Researcher: What surface does this antibody Fv cover on RelE, the mRNA-degrading toxin of Stackebrandtia albiflava?

The target sequence is MVRFAVRFTGSAARTRDDLPGPARRALDDLVERLASDPFLGGAPAEAAAEHSATFGRGGVLEYAVHTRLTTVSVIRIVYMG

The starting design is VH: EVQLQESGAELMKPGASVKISCKATGYTFTLYIIEWIKQRPGHSLEWIGEIDLALNRIYYNEKVKGKVTFTADASSNTAYMQLSSLTSEDSAVYYCARFSVDDTYWGQGTTLTVSS VL: DIELTQSPATLSVTPGDSVSLSCRASQSVLDFLHWYQQKSHESPRLLIKYASERDSGIPSRFSGSGSGTDFTLSINSVETEDFGVYFCQQNLEVPVTFGGGTKLDIK

Predicted complex (target, then binder):
Amino acid sequence: MVRFAVRFTGSAARTRDDLPGPARRALDDLVERLASDPFLGGAPAEAAAEHSATFGRGGVLEYAVHTRLTTVSVIRIVYMG
Amino acid sequence: EVQLQESGAELMKPGASVKISCKATGYTFTLYIIEWIKQRPGHSLEWIGEIDLALNRIYYNEKVKGKVTFTADASSNTAYMQLSSLTSEDSAVYYCARFSVDDTYWGQGTTLTVSS
Amino acid sequence: DIELTQSPATLSVTPGDSVSLSCRASQSVLDFLHWYQQKSHESPRLLIKYASERDSGIPSRFSGSGSGTDFTLSINSVETEDFGVYFCQQNLEVPVTFGGGTKLDIK
Repeated sequence: MVRFAVRFTGSAARTRDDLPGPARRALDDLVERLASDPFLGGAPAEAAAEHSATFGRGGVLEYAVHTRLTTVSVIRIVYMG
Repeated sequence: EVQLQESGAELMKPGASVKISCKATGYTFTLYIIEWIKQRPGHSLEWIGEIDLALNRIYYNEKVKGKVTFTADASSNTAYMQLSSLTSEDSAVYYCARFSVDDTYWGQGTTLTVSS
Repeated sequence: DIELTQSPATLSVTPGDSVSLSCRASQSVLDFLHWYQQKSHESPRLLIKYASERDSGIPSRFSGSGSGTDFTLSINSVETEDFGVYFCQQNLEVPVTFGGGTKLDIK
């Protein structure tokens, strides 16, 4: 319904830009899902400060949902590859 | 070409009410939040609150609760702020604004003078 | 409420000087910190969004840095058109708050 902007912080942006192709494509798919539903089918937790989701083989994305601003802030990416 | 055009200056007596308008052009009015900001002469900017037209949600700064009412008219692309029970402390310039991820726009400001 | 403390309150300089303005938040605002310039009788003008991104049309002598709670606006080689008041703003959480401002004055 409402589409969220997904923004990467400086260090998360650097990690994203350094991902291998398959991992980057998996991340891009997750980003599209977050833009459409930042709770990925779960219940909105307005009190929850941090969220995480997995992508590809061994990727974890940590993010904050700013419902008032319709924005997702990607805080950290951890990639085990 | 996004523009926020506010209504003209107002001179009011204490105890009266006033309604300031903010007409939006150049974008889809109902998809964005309209912010309202007060600035007294020589002071910083003070956020009054916002109306989220997409979610039909209003936030008021606690400091102005009971003084201010936000409304909007989607058919005319216009947001309104009503101030009630005016006092000299309400004399200020009032801005409407749109803060978004890509761009920020401000109205030209409406000067309100409340004089006894 | 998130308080923004700007320093100094006034900064007197000669054109050509380089300056730094400080904004400190009482709690983290991530990078949701924005800088505005305001001249007498004008609406605020956005200079820097998200701590470090120049708005369109803003001269490169303006730059921003910081994240979390400590932020800096830098003006390299101040020009006469730069005199005015500078405000920081956080819009991460309601109530949206502004700093008290730094007045940039001609020495």

Modeller: It covers a patch of strands carrying A5, R7, H66 and T71, and a helical turn carrying R68 and L69. Numbering runs sequentially along each chain, and residues without a VH or VL label are the target's. All structures and binding outcomes here are model predictions, and experiments might show something different.

Researcher: What does VL Y50W+S52E do in CDR-L2? VL Y50 lies against R7, while VL S52 has no stable contact.

Modeller: The pair outperforms the start in silico and becomes the current lead. VL W50 keeps the R7 contact, and VL E52 just reaches G10 and R14. Elsewhere, VH V101 gains R7 and T71, VH R57 hydrogen-bonds to the R68 backbone, and VL L92 loosens from H66. A broader ring and an added acid plausibly suit these arginines, though their contributions can't be separated.

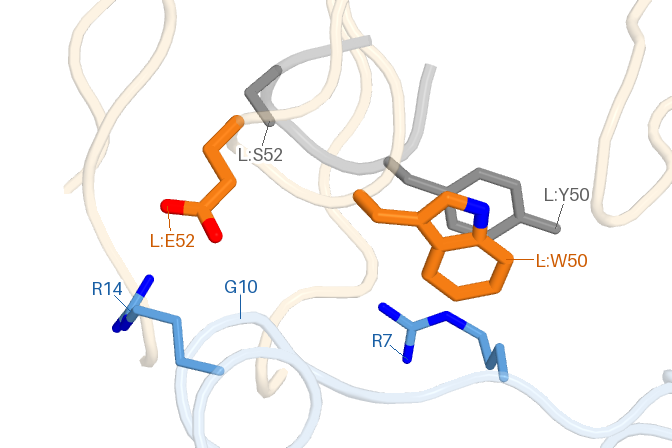
VL Y50W+S52E beside R7, G10 and R14, with old side chains gray, new ones orange and target residues blue. Only one of the repeated predictions is pictured each time, with dashes for its possible hydrogen bonds; some don't hold up in repeat predictions, and the text doesn't count them.

Researcher: And VH I33N+E50P? VH I33 in CDR-H1 grazes R68, and VH E50 in CDR-H2 forms a salt bridge with it.

Modeller: Predicted binding is much weaker, and the model finds no reliable placement. Proline removes a charge partner for R68 and may distort the backbone, but the asparagine could also contribute.

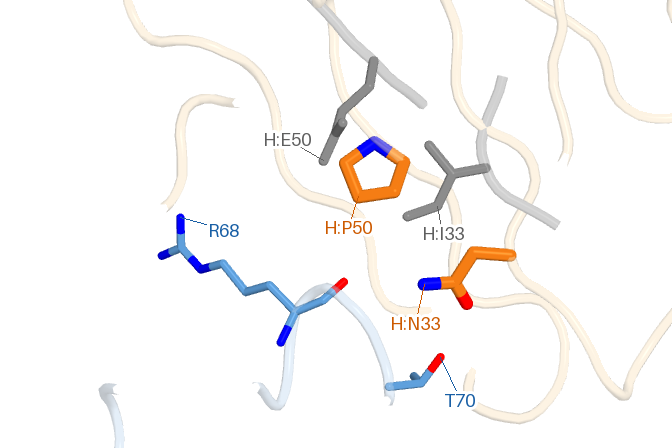
VH I33N+E50P near R68 and T70.

Researcher: What about VL F32R in CDR-L1, where the phenylalanine rests on H66 and L69?

Modeller: That variant is far less likely to bind, by the model, and has no dependable pose. Arginine probably suits this partly hydrophobic spot poorly, and it brings positive charge toward an already basic surface.

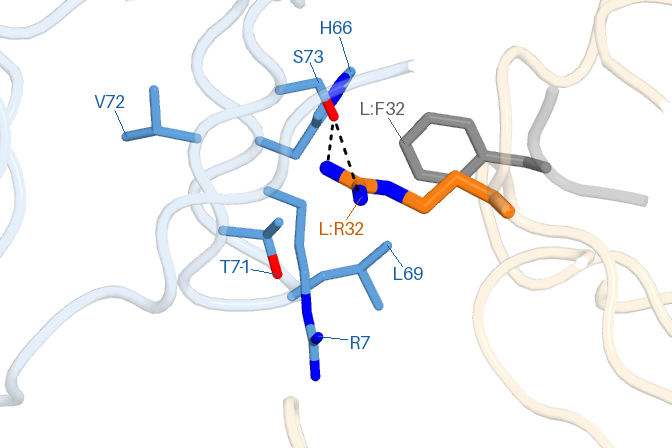
VL F32R with R7, H66, L69, T71 and S73.

Researcher: Suppose the trial is VH Y59G+VL F32L. VH Y59 in CDR-H2 lies along R68, and VL F32 covers H66 and L69.

Modeller: It is a poorer predicted binder. VL L32 keeps those partners, but VH G59 makes no lasting contact and the pose shifts. VH E35 gains a salt bridge to R68, while VH R57 lets go of R68 and VH V101 of R7. Losing the tyrosine wall beside R68 is a likely cause, although the leucine may share responsibility.

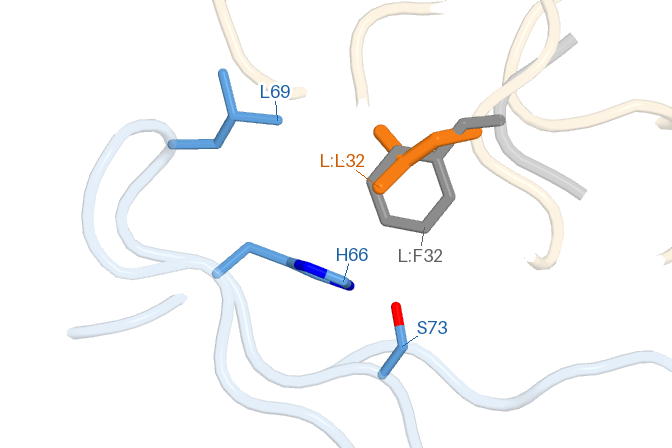
VL F32L with H66, L69 and S73.

Researcher: VH R57 in CDR-H2 leans on R68 and hydrogen-bonds to its backbone. How does VH R57Y fare?

Modeller: It underperforms badly in silico, leaving no trustworthy pose. Tyrosine presumably can't reproduce the flexible reach and hydrogen bonding of arginine there.

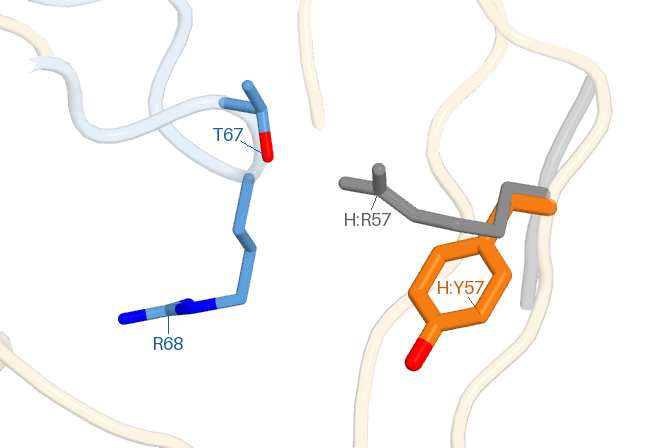
VH R57Y near T67 and R68, with the variant laid onto the earlier design's pose.

Researcher: And VH L55M+R57S in that loop? VH L55 touches V2, and VH R57 has those R68 contacts.

Modeller: These edits are predicted to diminish binding. Neither new side chain holds the target steadily, and VH Y59 loses R68 while VH V101 loses T71. Serine is probably too short to stand in for arginine, though the methionine's effect isn't isolated.

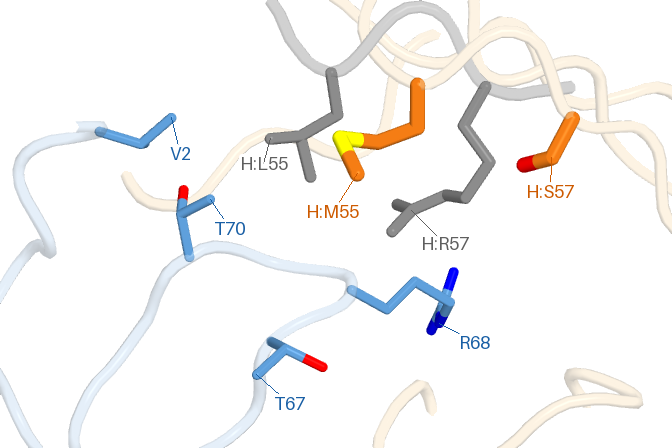
VH L55M+R57S with V2, T67, R68 and T70.

Researcher: What happens with VL D31N+F32Y in CDR-L1? The aspartate forms a salt bridge with R7, and the phenylalanine sits on H66 and L69.

Modeller: Predicted binding is weaker. VL Y32 keeps the packing and adds hydrogen bonds to T71 and S73, while VL N31 moves onto T9 and VH D102 pairs with R7. However, VH R57 and VH Y59 both release R68. The new polar contacts apparently don't repay that loss and the missing VL D31 charge.

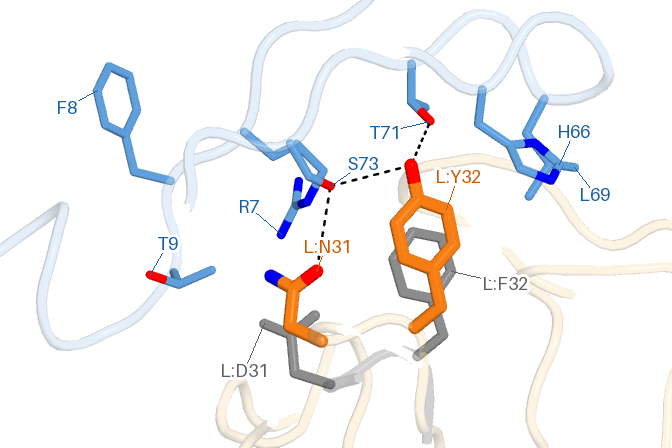
VL D31N+F32Y with R7, T9, H66, L69, T71 and S73.

Researcher: How about VH V101P+VL E52S? VH V101 in CDR-H3 nestles against A5, R7 and T71, and VL E52 skims G10 and R14.

Modeller: The variant underperforms the current lead in silico. VH P101 only brushes L69 and T71, and VL S52 has no regular partner. The VH R57 hydrogen bond and VH Y59 packing at R68 also go. Proline may pull the loop off the strands, and removing an acid may add to the cost.

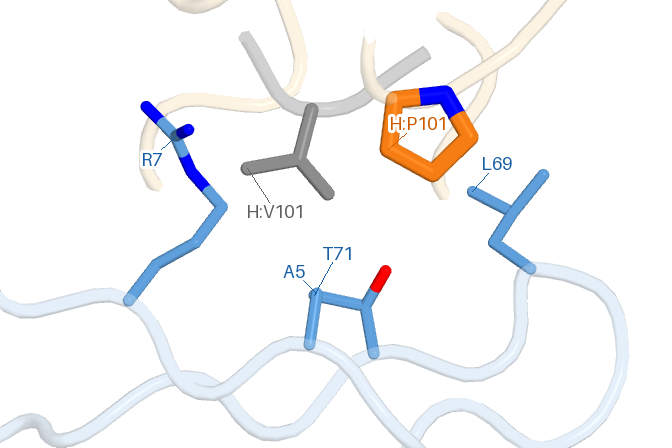
VH V101P with A5, R7, L69 and T71.

Researcher: What of VL W50Y+V96L? The tryptophan lies on R7, and VL V96 in CDR-L3 has only a glancing contact with R68.

Modeller: It is a much poorer predicted binder, with no credible pose. The starting design docks with tyrosine at that position, so I suspect the larger leucine crowds the space around R68, but this trial can't establish that.

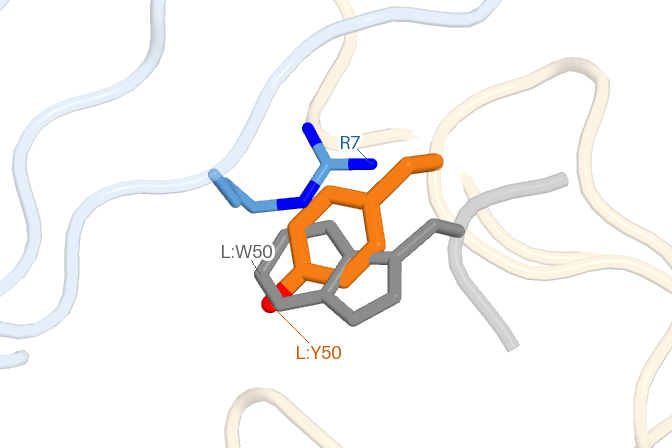
VL W50Y beside R7.

Researcher: And VH F99Y+VL L92Y? VH F99 in CDR-H3 has no consistent contact, and VL L92 in CDR-L3 lightly touches H66 and R68.

Modeller: The combination is predicted to boost binding and becomes the current lead. VH Y99 settles against L69, and VL Y92 rests on H66 and hydrogen-bonds with it through backbone. VL E52 also gains a hydrogen bond to the G10 backbone. Fuller coverage on either side of R68 probably helps, and either tyrosine could be responsible.

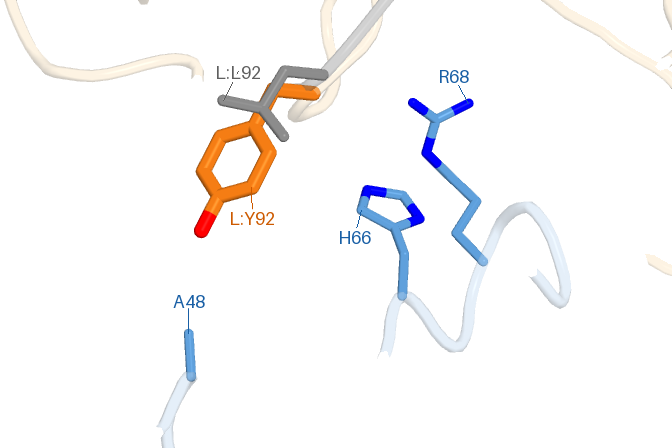
VL L92Y with A48, H66 and R68.

Researcher: What does VH R57W+VL D31S do? The arginine contacts R68 and its backbone, and the aspartate pairs with R7.

Modeller: By the model, it is much less likely to bind. The Fv adopts a different pose, in which VH W57 has no firm contact and VL S31 merely grazes R3. Giving up anchors on both R68 and R7 probably unseats it.

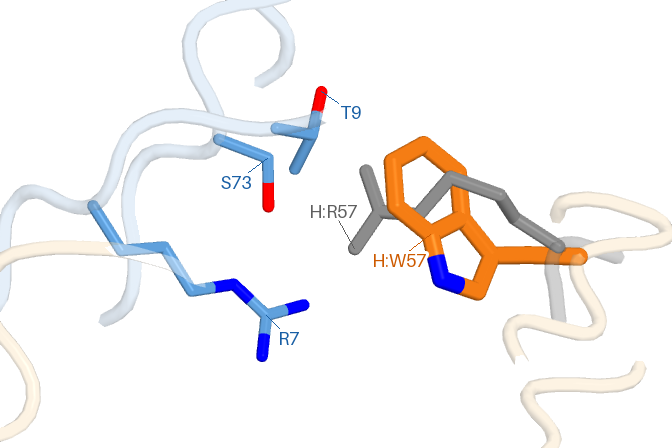
VH R57W with R7, T9 and S73, the earlier binder laid onto the variant's pose.

Researcher: VH D52 in CDR-H2 makes only faint contact with R68. What about VH D52N?

Modeller: Predicted binding is stronger, making this the current lead. VH N52 hydrogen-bonds to the R68 backbone, VH I33 closes onto L69, and VH L55 gains T67 and T70. VH R57 gives up its R68 contacts, and VL E52 its G10 bond. Unlike aspartate, asparagine can donate a hydrogen bond to a backbone carbonyl, so it seems to take over the job of VH R57.

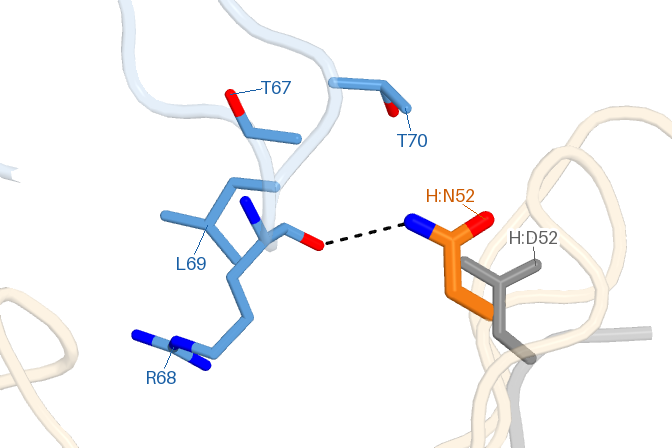
VH D52N with T67, R68, L69 and T70.

Researcher: And VH I33L+L55E? The isoleucine now presses on L69, and the leucine on V2, T67 and T70.

Modeller: This is a poorer predicted binder. VH L33 only skims R68 and L69, and VH E55 keeps V2 and T70 but loses T67. The VH N52 hydrogen bond goes, although VH R57 finds the T67 backbone. This uncharged patch may disfavor glutamate, and leucine's different branching may loosen the fit.

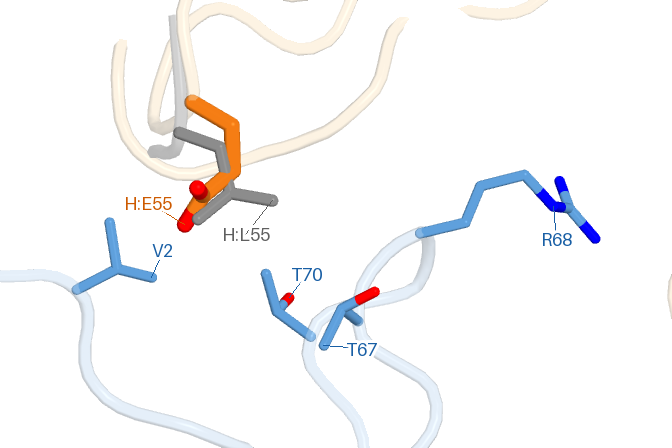
VH L55E with V2, T67, R68 and T70.

Researcher: What about reverting with VL Y92L? In the current lead, that tyrosine just brushes A48 and R68.

Modeller: The reversion outperforms it in silico and becomes the current lead. VL L92 touches H66 and R68 only lightly, so the contacts don't explain the gain. It hints that VH Y99 is the useful half of the earlier pair, though VH N52 has since changed the context.

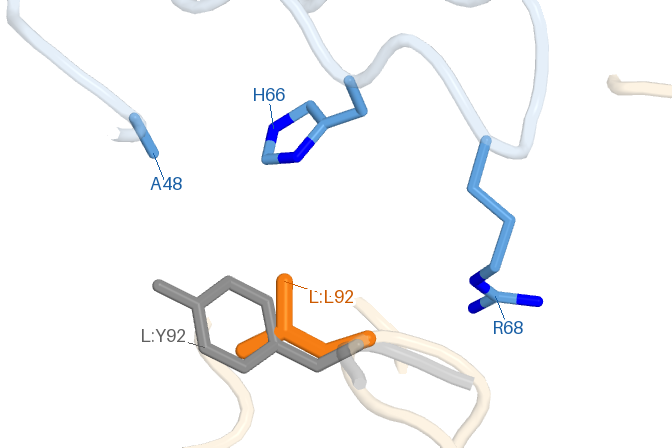
VL Y92L with A48, H66 and R68.

Researcher: How does VL D31S+L92I compare? VL D31 has its salt bridge to R7, and VL L92 those light contacts.

Modeller: It is predicted to diminish binding sharply. VL S31 barely reaches T9, although VL I92 makes a backbone hydrogen bond with H66 and VH E50 packs more closely on R68. The lost salt bridge is the likeliest cause, since every variant lacking VL D31 underperforms, but each also carries another edit.

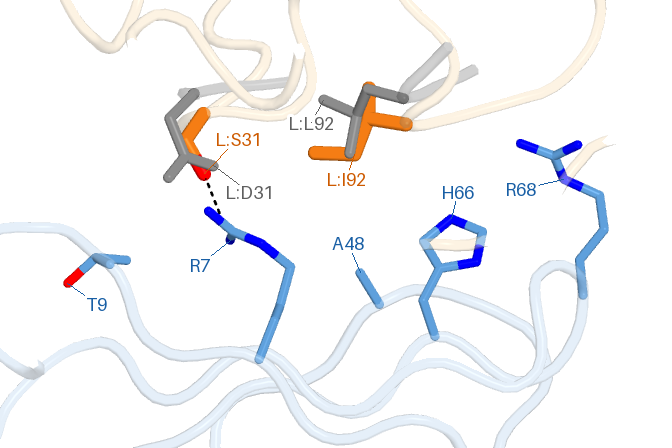
VL D31S+L92I with R7, T9, A48, H66 and R68.

Researcher: And VL L92V+V94L in CDR-L3? VL L92 skims H66 and R68, while VL V94 sits against R68.

Modeller: Predicted binding is weaker. VL V92 only grazes R68, and VL L94 keeps the packing there. The contacts change too little to give a clear reason.

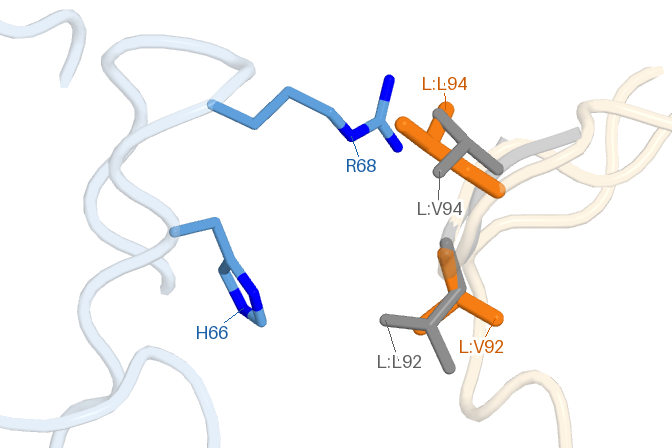
VL L92V+V94L with H66 and R68.

Researcher: Which design is best overall?

Modeller: The one carrying VH D52N+F99Y and VL Y50W+S52E, a far better predicted binder than the start. Its modelled interface is confident and includes a salt bridge from VL E52 to R14.

Its sequence is VH: EVQLQESGAELMKPGASVKISCKATGYTFTLYIIEWIKQRPGHSLEWIGEINLALNRIYYNEKVKGKVTFTADASSNTAYMQLSSLTSEDSAVYYCARYSVDDTYWGQGTTLTVSS VL: DIELTQSPATLSVTPGDSVSLSCRASQSVLDFLHWYQQKSHESPRLLIKWAEERDSGIPSRFSGSGSGTDFTLSINSVETEDFGVYFCQQNLEVPVTFGGGTKLDIK

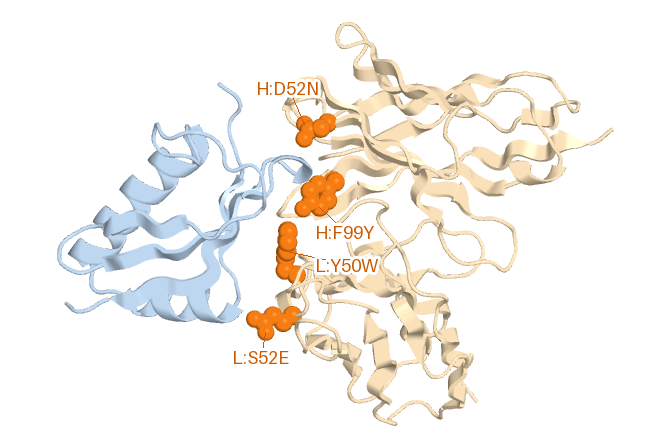
The whole final complex, with the target pale blue, the binder pale orange and side chains that differ from the start as orange spheres.

Researcher: So what does this target want from a binder?

Modeller: The predictions favor meeting its arginines with acids and close packing. R68 takes a salt bridge from VH E50, walls from VH Y59 and VL V94, and backbone hydrogen bonds involving VH N52 and VL N91. R7 takes the acids VL D31 and VL E53, plus the broad ring of VL W50, while R14 takes VL E52.

The remaining surface favors hydrophobic and aromatic side chains: VL F32 on H66 and L69, VH I33 and VH Y99 on L69, VH L55 on V2, T67 and T70, and VH V101 on the strands. Leucine is the preferred residue at VL 92.

The model argues against arginine at VL 32 and aromatics at VH 57. Less certainly, because the evidence comes from paired edits, it argues against removing the acids, putting proline at VH 50 or VH 101, and enlarging the VL valines beside R68.